# Reading a Lysine-Rich Helix: A Nanobody Against an XRE Family Regulator

One lysine sits at the heart of this site. It lies on a helix of the target, and all three variable loops of the starting binder reach it. Lysine offers a binder two things at once: a positive charge at its tip, which suits an acid, and a carbon chain, which suits a greasy side chain.

The target is an XRE family transcriptional regulator from Paenibacillus, or possibly one domain of it. Proteins of this family typically bind DNA through a helix-turn-helix fold. The binder is a nanobody, a single antibody domain with three variable loops (CDR1, CDR2 and CDR3) on a conserved framework. Everything below, structures and outcomes alike, was computed by a model that judges interfaces; nothing was measured.

Target sequence: MYFSRGRSLLKVRLKERGIKQAELARRTGISRQMISQYANNKSSMSVEVMKTISYVLGCHMEDLYQWERHNKE

Starting binder sequence: QVQLQESGGGLVQAGGSLRLSCAASGSIADVDLAGWYRQAPGKQREFVAISHGDLRVYAGSVKGRFTISRDNAKNTVYLQMNSLEPEDTAVYYCNVDAGGGEYWGQGTQVTVSA

The predicted pose of the binder on its target:
């Protein structure tokens, strides 16, 4: 059994908190372009990026993706 | 241009139910994320419910009482509100994030009397 990243949940976590992508970019120091790419699942977040974003948003790192479980075979 | 029209608001006694509708007029290629928000007098607008793919997320204060749903054939998003409390009194707004744009409705008033 293994897991893969599914849908990016960054937009959901931002909308729950009323935070715009530009504000997240300012607070994290990550470029607006990269924040947009993470939000639209165009680029995957590294572990360090996930920690930084989840810390700023006050959520857990795993809350940033809809993880998909895959059974072996 | 996409226009959103909320309906279904009104006056209801505590414990009652209402179903809000948000009908989109105009062309929406794909609805990426849909949600309901509310704003009580003198307060900031707050998140109520979000639908994103198969994911449904609710504010803690409404979980178990409210249900968001979508009818893609009718291009409509719904909010079923059960066991209403006076604290649910607010203007409710529909929000749709589609095709790189964000759209808001004009709002519908929900008033819950004791």
């Amino acid at each position: 059994m293994y897991f893969s990243r599914g849908r990016s949940l960054l937009k959901v976590r931002l909308k729950e908190r009323g935070i715009k992508q530009a504000e997240l970019a300012r607070r994290t120091g990550i470029s607006r372009q990269m924040i947009s790419q993470y939000a639209n699942n165009k680029s995957s977040m590294s572990v360090e990026v996930m920690k930084t974003i989840s810390y700023v948003l006050g959520c857990h790192m795993e809350d940033l993706y809809q993880w998909e479980r895959h059974n072996k075979e | 241009q996409v226009q959103l029209q909320e309906s279904g608001g009104g006056l209801v006694q505590a414990g009652g139910s209402l179903r809000l509708s948000c009908a989109a007029s105009g062309s929406i290629a794909d609805v990426d994320l849909a949600g309901w928000y509310r704003q009580a007098p003198g307060k900031q607008r707050e998140f109520v419910a979000i639908s994103h793919g198969d994911l449904r997320v609710y504010a803690g204060s409404v979980k178990g009482r409210f249900t968001i749903s979508r009818d893609n054939a009718k291009n409509t998003v719904y909010l079923q509100m059960n066991s209403l409390e006076p604290e649910d009194t607010a203007v409710y707004y529909c929000n749709v994030d589609a095709g790189g744009g964000e759209y808001w409705g004009q709002g519908t008033q929900v008033t819950v009397s004791a």

Residues are numbered sequentially along each chain, not by an antibody scheme. The central lysine is the target's K15. In the starting binder, L33 (CDR1) and I50 (CDR2) lay against it, N95 (CDR3) hydrogen-bonded to it, and E102 (CDR3) formed salt bridges with it and with the target's K20. D32 (CDR1) paired with the target's K11. Elsewhere in CDR2, H52 touched the target's R7 and V12, D54 hydrogen-bonded to its Q66, L55 met its L9, and V57 met its E16, as did the framework residue F47.

Each step below was compared with the parent, the best binder so far. A substitution was carried forward only if its variant became the new parent.

## 1. G53S + L55N

Predicted affinity for the target after G53S + L55N was reduced, so the parent stayed. Both positions are in CDR2. G53 had made only marginal contact with the target's R7, and S53 rested against it more fully. L55 had packed against the target's L9; N55 hydrogen-bonded to Q66 instead. A likely reason is that polar asparagine gave up a greasy contact with leucine, though the two substitutions were not separated.

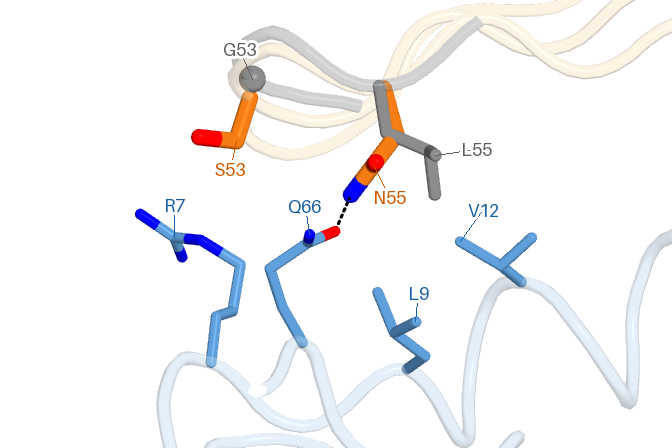
G53S and L55N near the target's R7, L9, V12 and Q66, with the old side chains in gray, the new ones in orange and the target's residues in blue. Each close-up shows one of several predicted models, with close polar atoms joined by dashes; the text follows the consensus of the predictions, so the two can differ.

## 2. L33N + I50T

The L33N + I50T variant looked like a much worse binder than the parent, by the model's prediction, and was dropped. L33 had packed on the target's K11, V12 and K15, and I50 on its V12 and K15. With N33 and T50 the model could no longer place the binder with confidence, so there were no new contacts to read. Both substitutions replaced greasy side chains with polar ones, which probably cost the center of the interface its cohesion; the share owed to each is unknown.

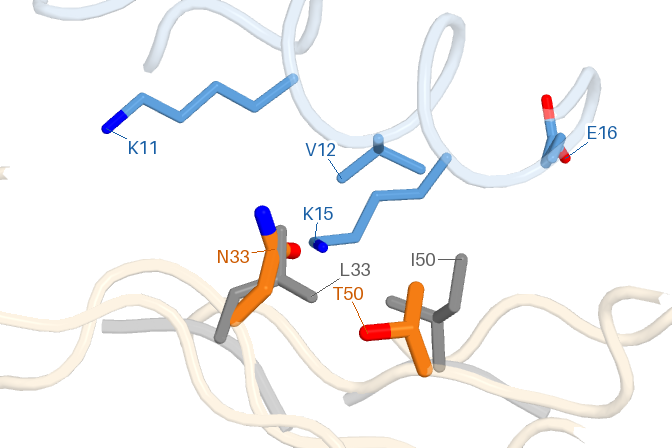
L33N and I50T near the target's K11, V12, K15 and E16.

## 3. D54L

One would expect the D54L variant to bind the target more weakly than the parent, which was therefore kept. D54, in CDR2, had hydrogen-bonded to the target's Q66. L54 held no lasting contact with the target, and L33 also lost its touch on V12. Leucine's side chain cannot hydrogen-bond, which plausibly explains the loss.

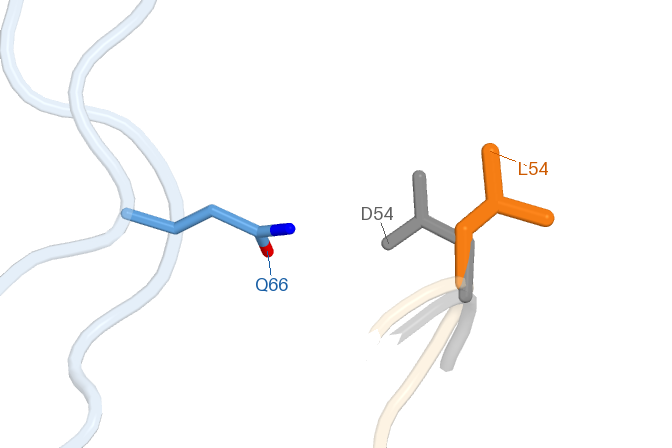
D54L near the target's Q66.

## 4. E102D

E102D left the predicted hold of the binder on the target as it was, and the parent was retained. E102, in CDR3, had bridged to both K15 and K20 of the target, while D102 kept only the salt bridge with K15. Aspartate carries the same charge on a shorter side chain, which may be why it lost K20. The model appeared to put little value on that second bridge.

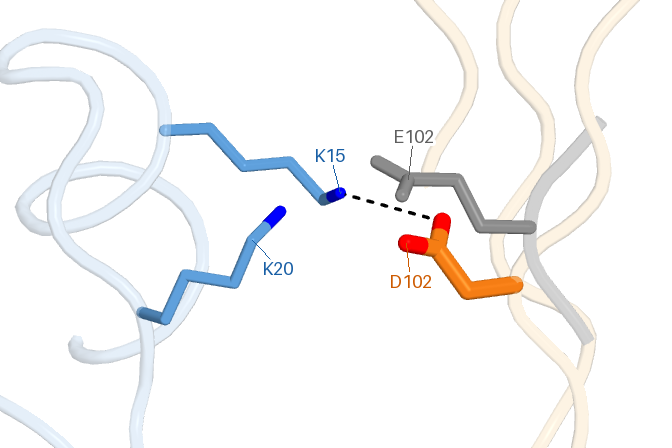
E102D near the target's K15 and K20.

## 5. H52E

The model's guess was that H52E weakens binding, and the parent stayed in place. H52, in CDR2, had packed on the target's R7 and V12. E52 still lay against R7, and its backbone hydrogen-bonded there, but it lost V12. Nearby, L33 also let go of V12, and L55 of L9. An acid might seem a natural partner for arginine, yet no salt bridge was predicted; a charged side chain was probably a poor match for the greasy valine.

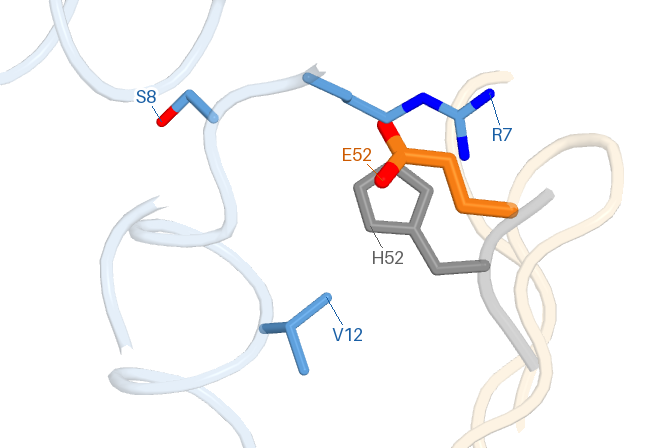
H52E near the target's R7, S8 and V12.

## 6. L33K

Predicted affinity for the target after L33K was strongly reduced, and the substitution was not kept. L33 had lain in CDR1 against the target's K11, V12 and K15. With K33, the model gave no trustworthy placement of the binder. The likely trouble is charge: this substitution set a third lysine beside two others, where like charges repel.

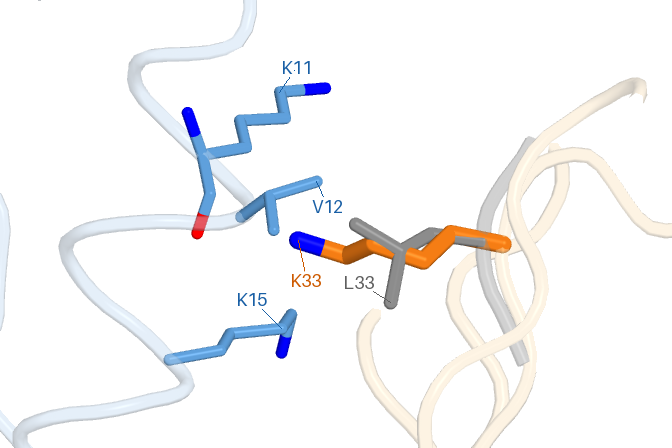
L33K, laid onto the earlier design's pose, near the target's K11, V12 and K15.

## 7. H52Y

The H52Y variant looked like a better binder than the parent, according to the prediction, and became the new parent. H52 had touched the target's R7 and V12; Y52 kept both and added L9. Tyrosine's larger aromatic ring probably covered more of this mixed surface, where an arginine sits near greasy residues. Y52 was carried into the steps that follow.

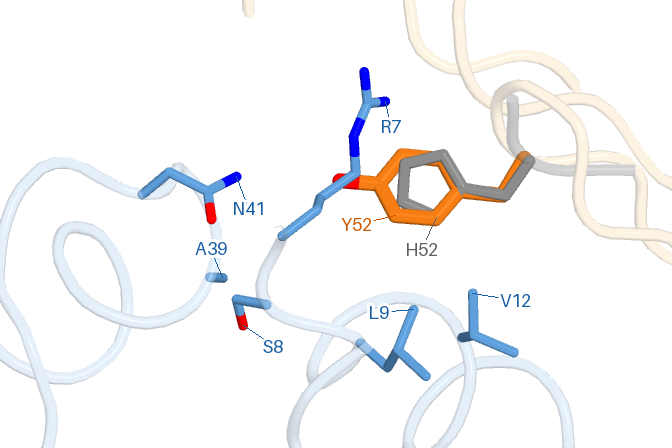
H52Y near the target's R7, S8, L9, V12, A39 and N41.

## 8. G100D

One would expect the G100D variant to bind the target just as tightly as the parent, which was left unchanged. Neither G100 nor D100, in CDR3, held a lasting contact with the target. There were small shifts elsewhere: V57 settled on the target's E16, and D97 on its K11 and K15. An added negative charge could in principle favor a lysine-rich surface, but D100 did not engage it directly.

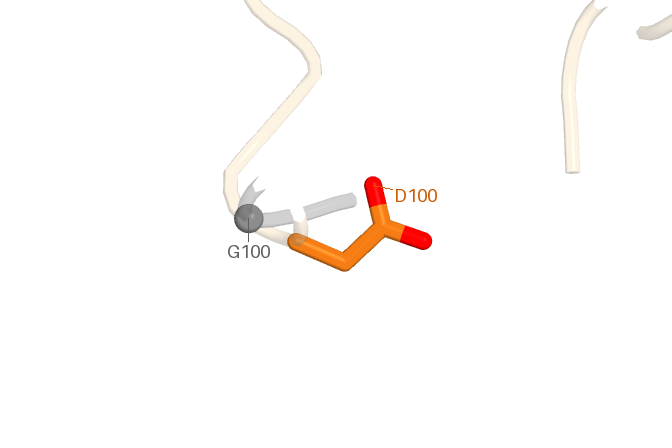
G100D, with no target residue close enough to be drawn.

## 9. I50W

I50W left the predicted hold of the binder on the target much looser, and the parent was kept. In the parent, I50 packed on the target's V12, K15 and E16. W50 came with no reliable placement of the binder. Tryptophan is greasy too, so lost greasiness is an unlikely cause; its bulk was probably too great for the space isoleucine had filled.

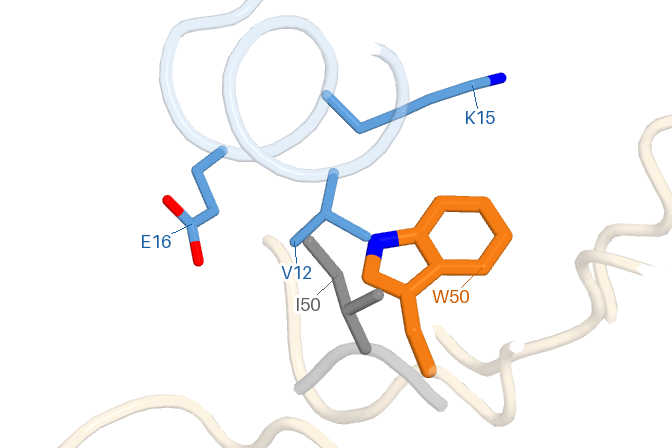
I50W near the target's V12, K15 and E16.

## 10. I50F + Y52V

The model's guess was that I50F + Y52V weakens binding greatly, and neither substitution was kept. F50 stayed against the target's K15 and E16 but lost V12. V52 held R7 and V12 but lost L9, which the larger Y52 had reached. V57 gained contact with V12 and E16, and D97 with K11. These modest exchanges do not account for so large a predicted loss, and the pair cannot be untangled.

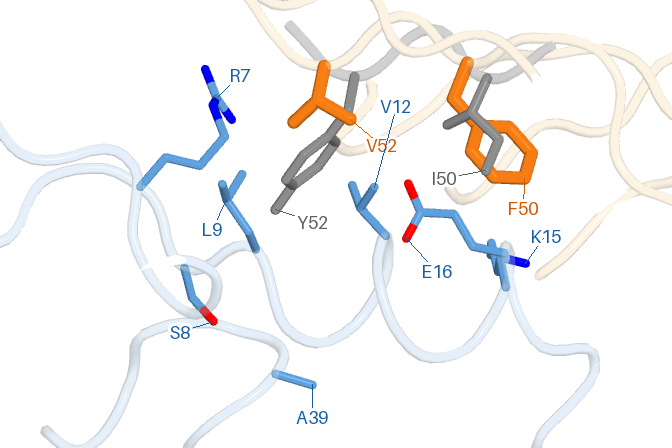
I50F and Y52V near the target's R7, S8, L9, V12, K15, E16 and A39.

## 11. D54N

Predicted affinity for the target after D54N was unchanged, and the parent remained. N54 kept the hydrogen bond that D54 had made to the target's Q66. Asparagine is close to aspartate in size but carries no charge, which suggests that at this point the polar contact mattered more than the negative charge.

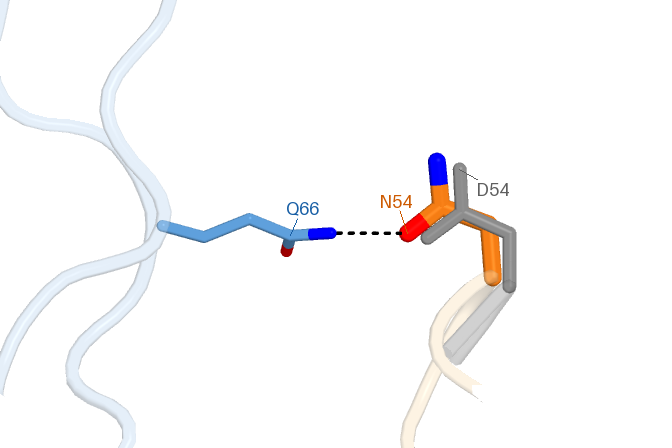
D54N near the target's Q66.

## 12. I50Y + Y52W

The I50Y + Y52W variant looked like a far worse binder than the parent, again by prediction, and was set aside. I50 had packed on the target's V12, K15 and E16, and Y52 on its R7, L9 and V12. With Y50 and W52, the model offered no dependable arrangement. Two larger side chains entering neighboring positions may have crowded the interface, but the result does not show which did the harm.

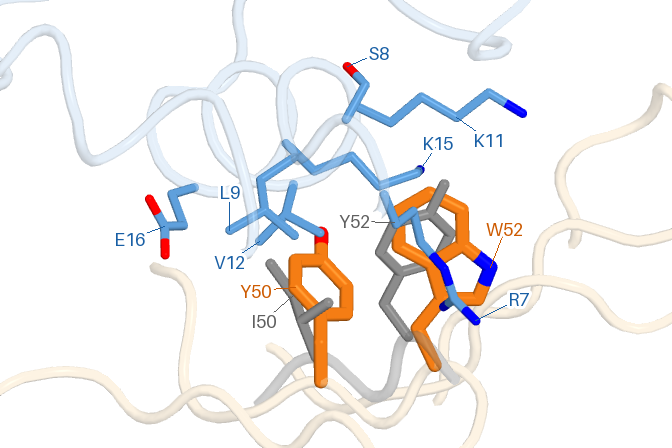
I50Y and Y52W near the target's R7, S8, L9, K11, V12, K15 and E16.

## 13. V57L

One would expect the V57L variant to bind the target more weakly than the parent, which again stayed. V57, late in CDR2, had made only slight contact with the target's V12 and E16. L57 pressed more firmly on E16 but no longer touched V12. A greasy side chain gains little from a charged glutamate, which may be part of the reason.

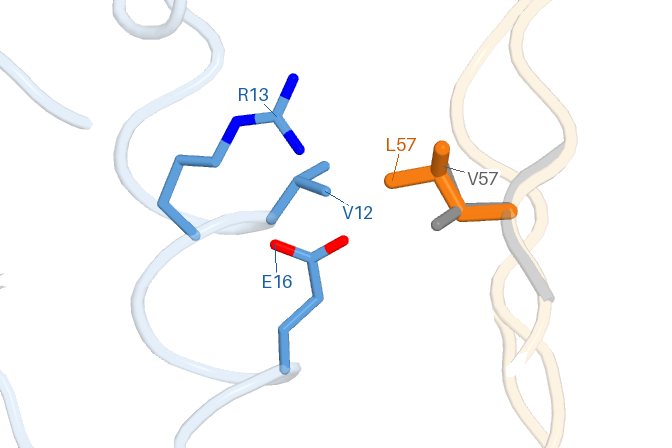
V57L near the target's V12, R13 and E16.

## 14. E102W

E102W left the predicted hold of the binder on the target looser, and the parent was kept. W102 still lay against the target's K15 and K20, but the salt bridges E102 had made with both were gone. D97 also lost its salt bridge with K15, while the backbone of Y52 gained a hydrogen bond to R7. An uncharged ring can cover a lysine but cannot neutralize it, which probably explains the loss.

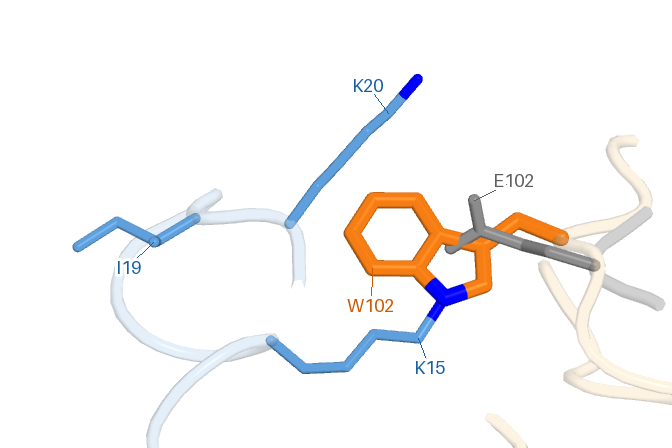
E102W near the target's K15, I19 and K20.

## 15. I50K + L55Q

The model's guess was that I50K + L55Q weakens binding severely, and both substitutions were discarded. I50 had packed on the target's V12, K15 and E16, and L55 on its L9. With K50 and Q55, no placement of the binder could be trusted. Putting a positive charge near K15 is the likelier source of trouble, but the loss of a greasy side chain at 55 may have contributed.

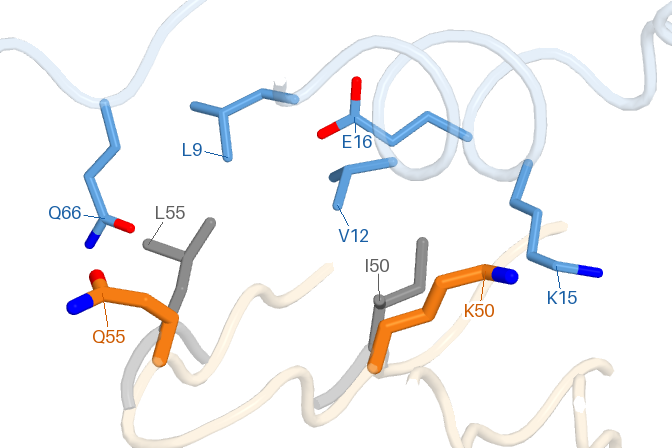
I50K and L55Q, laid onto the earlier design's pose, near the target's L9, V12, K15, E16 and Q66.

## 16. L33R

Predicted affinity for the target after L33R was greatly reduced, so the parent stayed. L33 had packed on the target's K11 and K15. With R33, the model again found no placement it could support. Arginine, like lysine, is positively charged, so repulsion from the two target lysines is the simplest explanation.

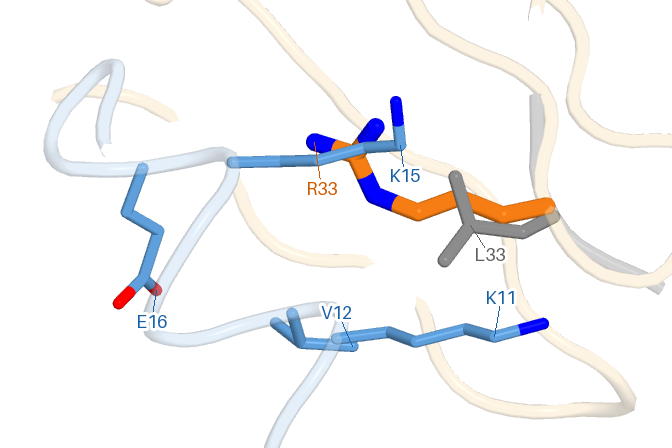
L33R, laid onto the earlier design's pose, near the target's K11, V12, K15 and E16.

## 17. G53Y

The G53Y variant looked like a better binder than the parent, in the model's estimate, and replaced it. G53 had barely met the target's R7, while Y53 packed against it. Around it, D54 formed a salt bridge with R7, and L55 gained contact with V12. Aromatic rings often pair well with arginine, and glycine has no side chain to offer, so the gain is plausible. Y53 joined Y52 in the new parent.

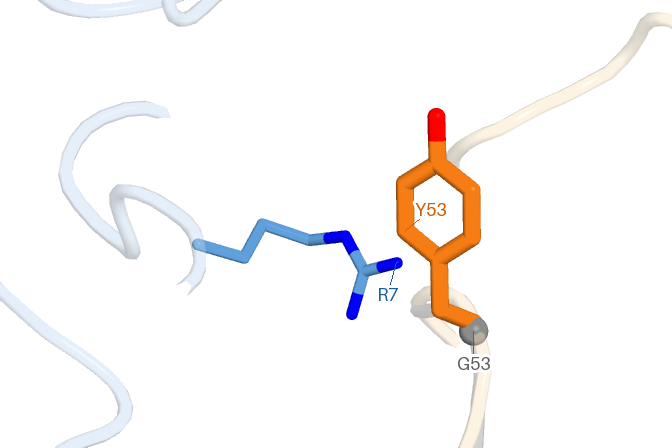
G53Y near the target's R7.

## 18. L33Y + V57F

One would expect the L33Y + V57F variant to bind the target more tightly than the parent, and it became the new parent. Y33 kept the target's K11 and K15 but gave up V12, while F57 packed on L9 and V12, where V57 had made only faint contact. Y52 now reached K11, and D97 formed a salt bridge with it. There were losses too: D54 let go of both R7 and Q66, and L55 moved from L9 to Q66. Broader aromatic contact may have outweighed them, but the two substitutions were never tested apart.

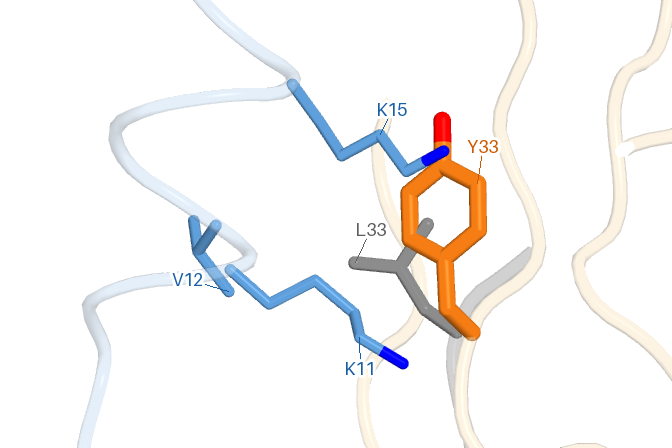
L33Y near the target's K11, V12 and K15.

## The final binder

The last parent was the overall best. It differed from the starting binder by L33Y, H52Y, G53Y and V57F, and was predicted to bind far better, with a confidently modelled interface. Whether it binds in reality is unknown.

Final binder sequence: QVQLQESGGGLVQAGGSLRLSCAASGSIADVDYAGWYRQAPGKQREFVAISYYDLRFYAGSVKGRFTISRDNAKNTVYLQMNSLEPEDTAVYYCNVDAGGGEYWGQGTQVTVSA

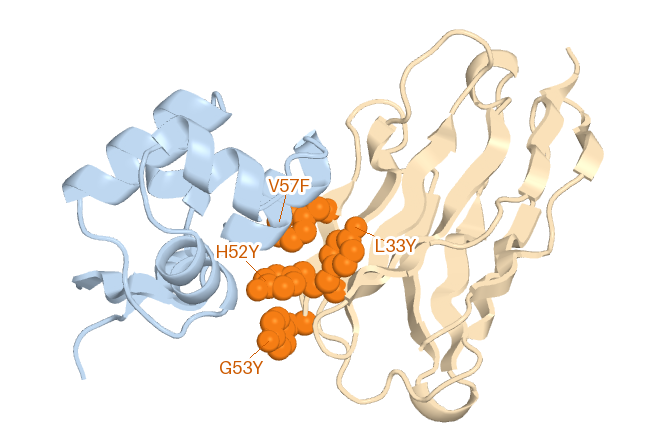
The whole final complex, with the target in pale blue, the binder in pale orange, and the side chains that differ from the start as orange spheres.

## What this target wants from a binder

The predictions favor acids facing the target's lysines. In the final model, the binder's D32 paired with K11, D97 with K11 and K15, and E102 with K15 and K20. At 102, aspartate did as well as glutamate, while tryptophan did worse, so the charge seems to matter more than the exact length.

Position 33 lies against K11 and K15 and should not be positive: lysine and arginine each brought a large predicted loss. Tyrosine is favored there, though only in company with F57. Position 50 is best left as isoleucine. Tryptophan alone was predicted to be very harmful, and threonine, phenylalanine, tyrosine and lysine all appeared in pairs that fared just as badly.

Facing R7 and its greasy neighbors L9 and V12, tyrosine is favored at 52 and 53, each supported by a single substitution. Glutamate at 52 was predicted to be worse. At 57, leucine alone did worse, while phenylalanine came with a gain shared with Y33, so being greasy is not enough by itself.

At 54, a side chain able to hydrogen-bond is the safer choice: asparagine matched aspartate, and leucine did worse. Yet the final model lost D54's contacts and still improved, so that contact is helpful rather than essential. L55 is worth keeping, with some doubt, since its polar replacements were tried only alongside other substitutions. Position 100 offers little leverage, as a change there touched nothing and altered nothing in the predicted binding.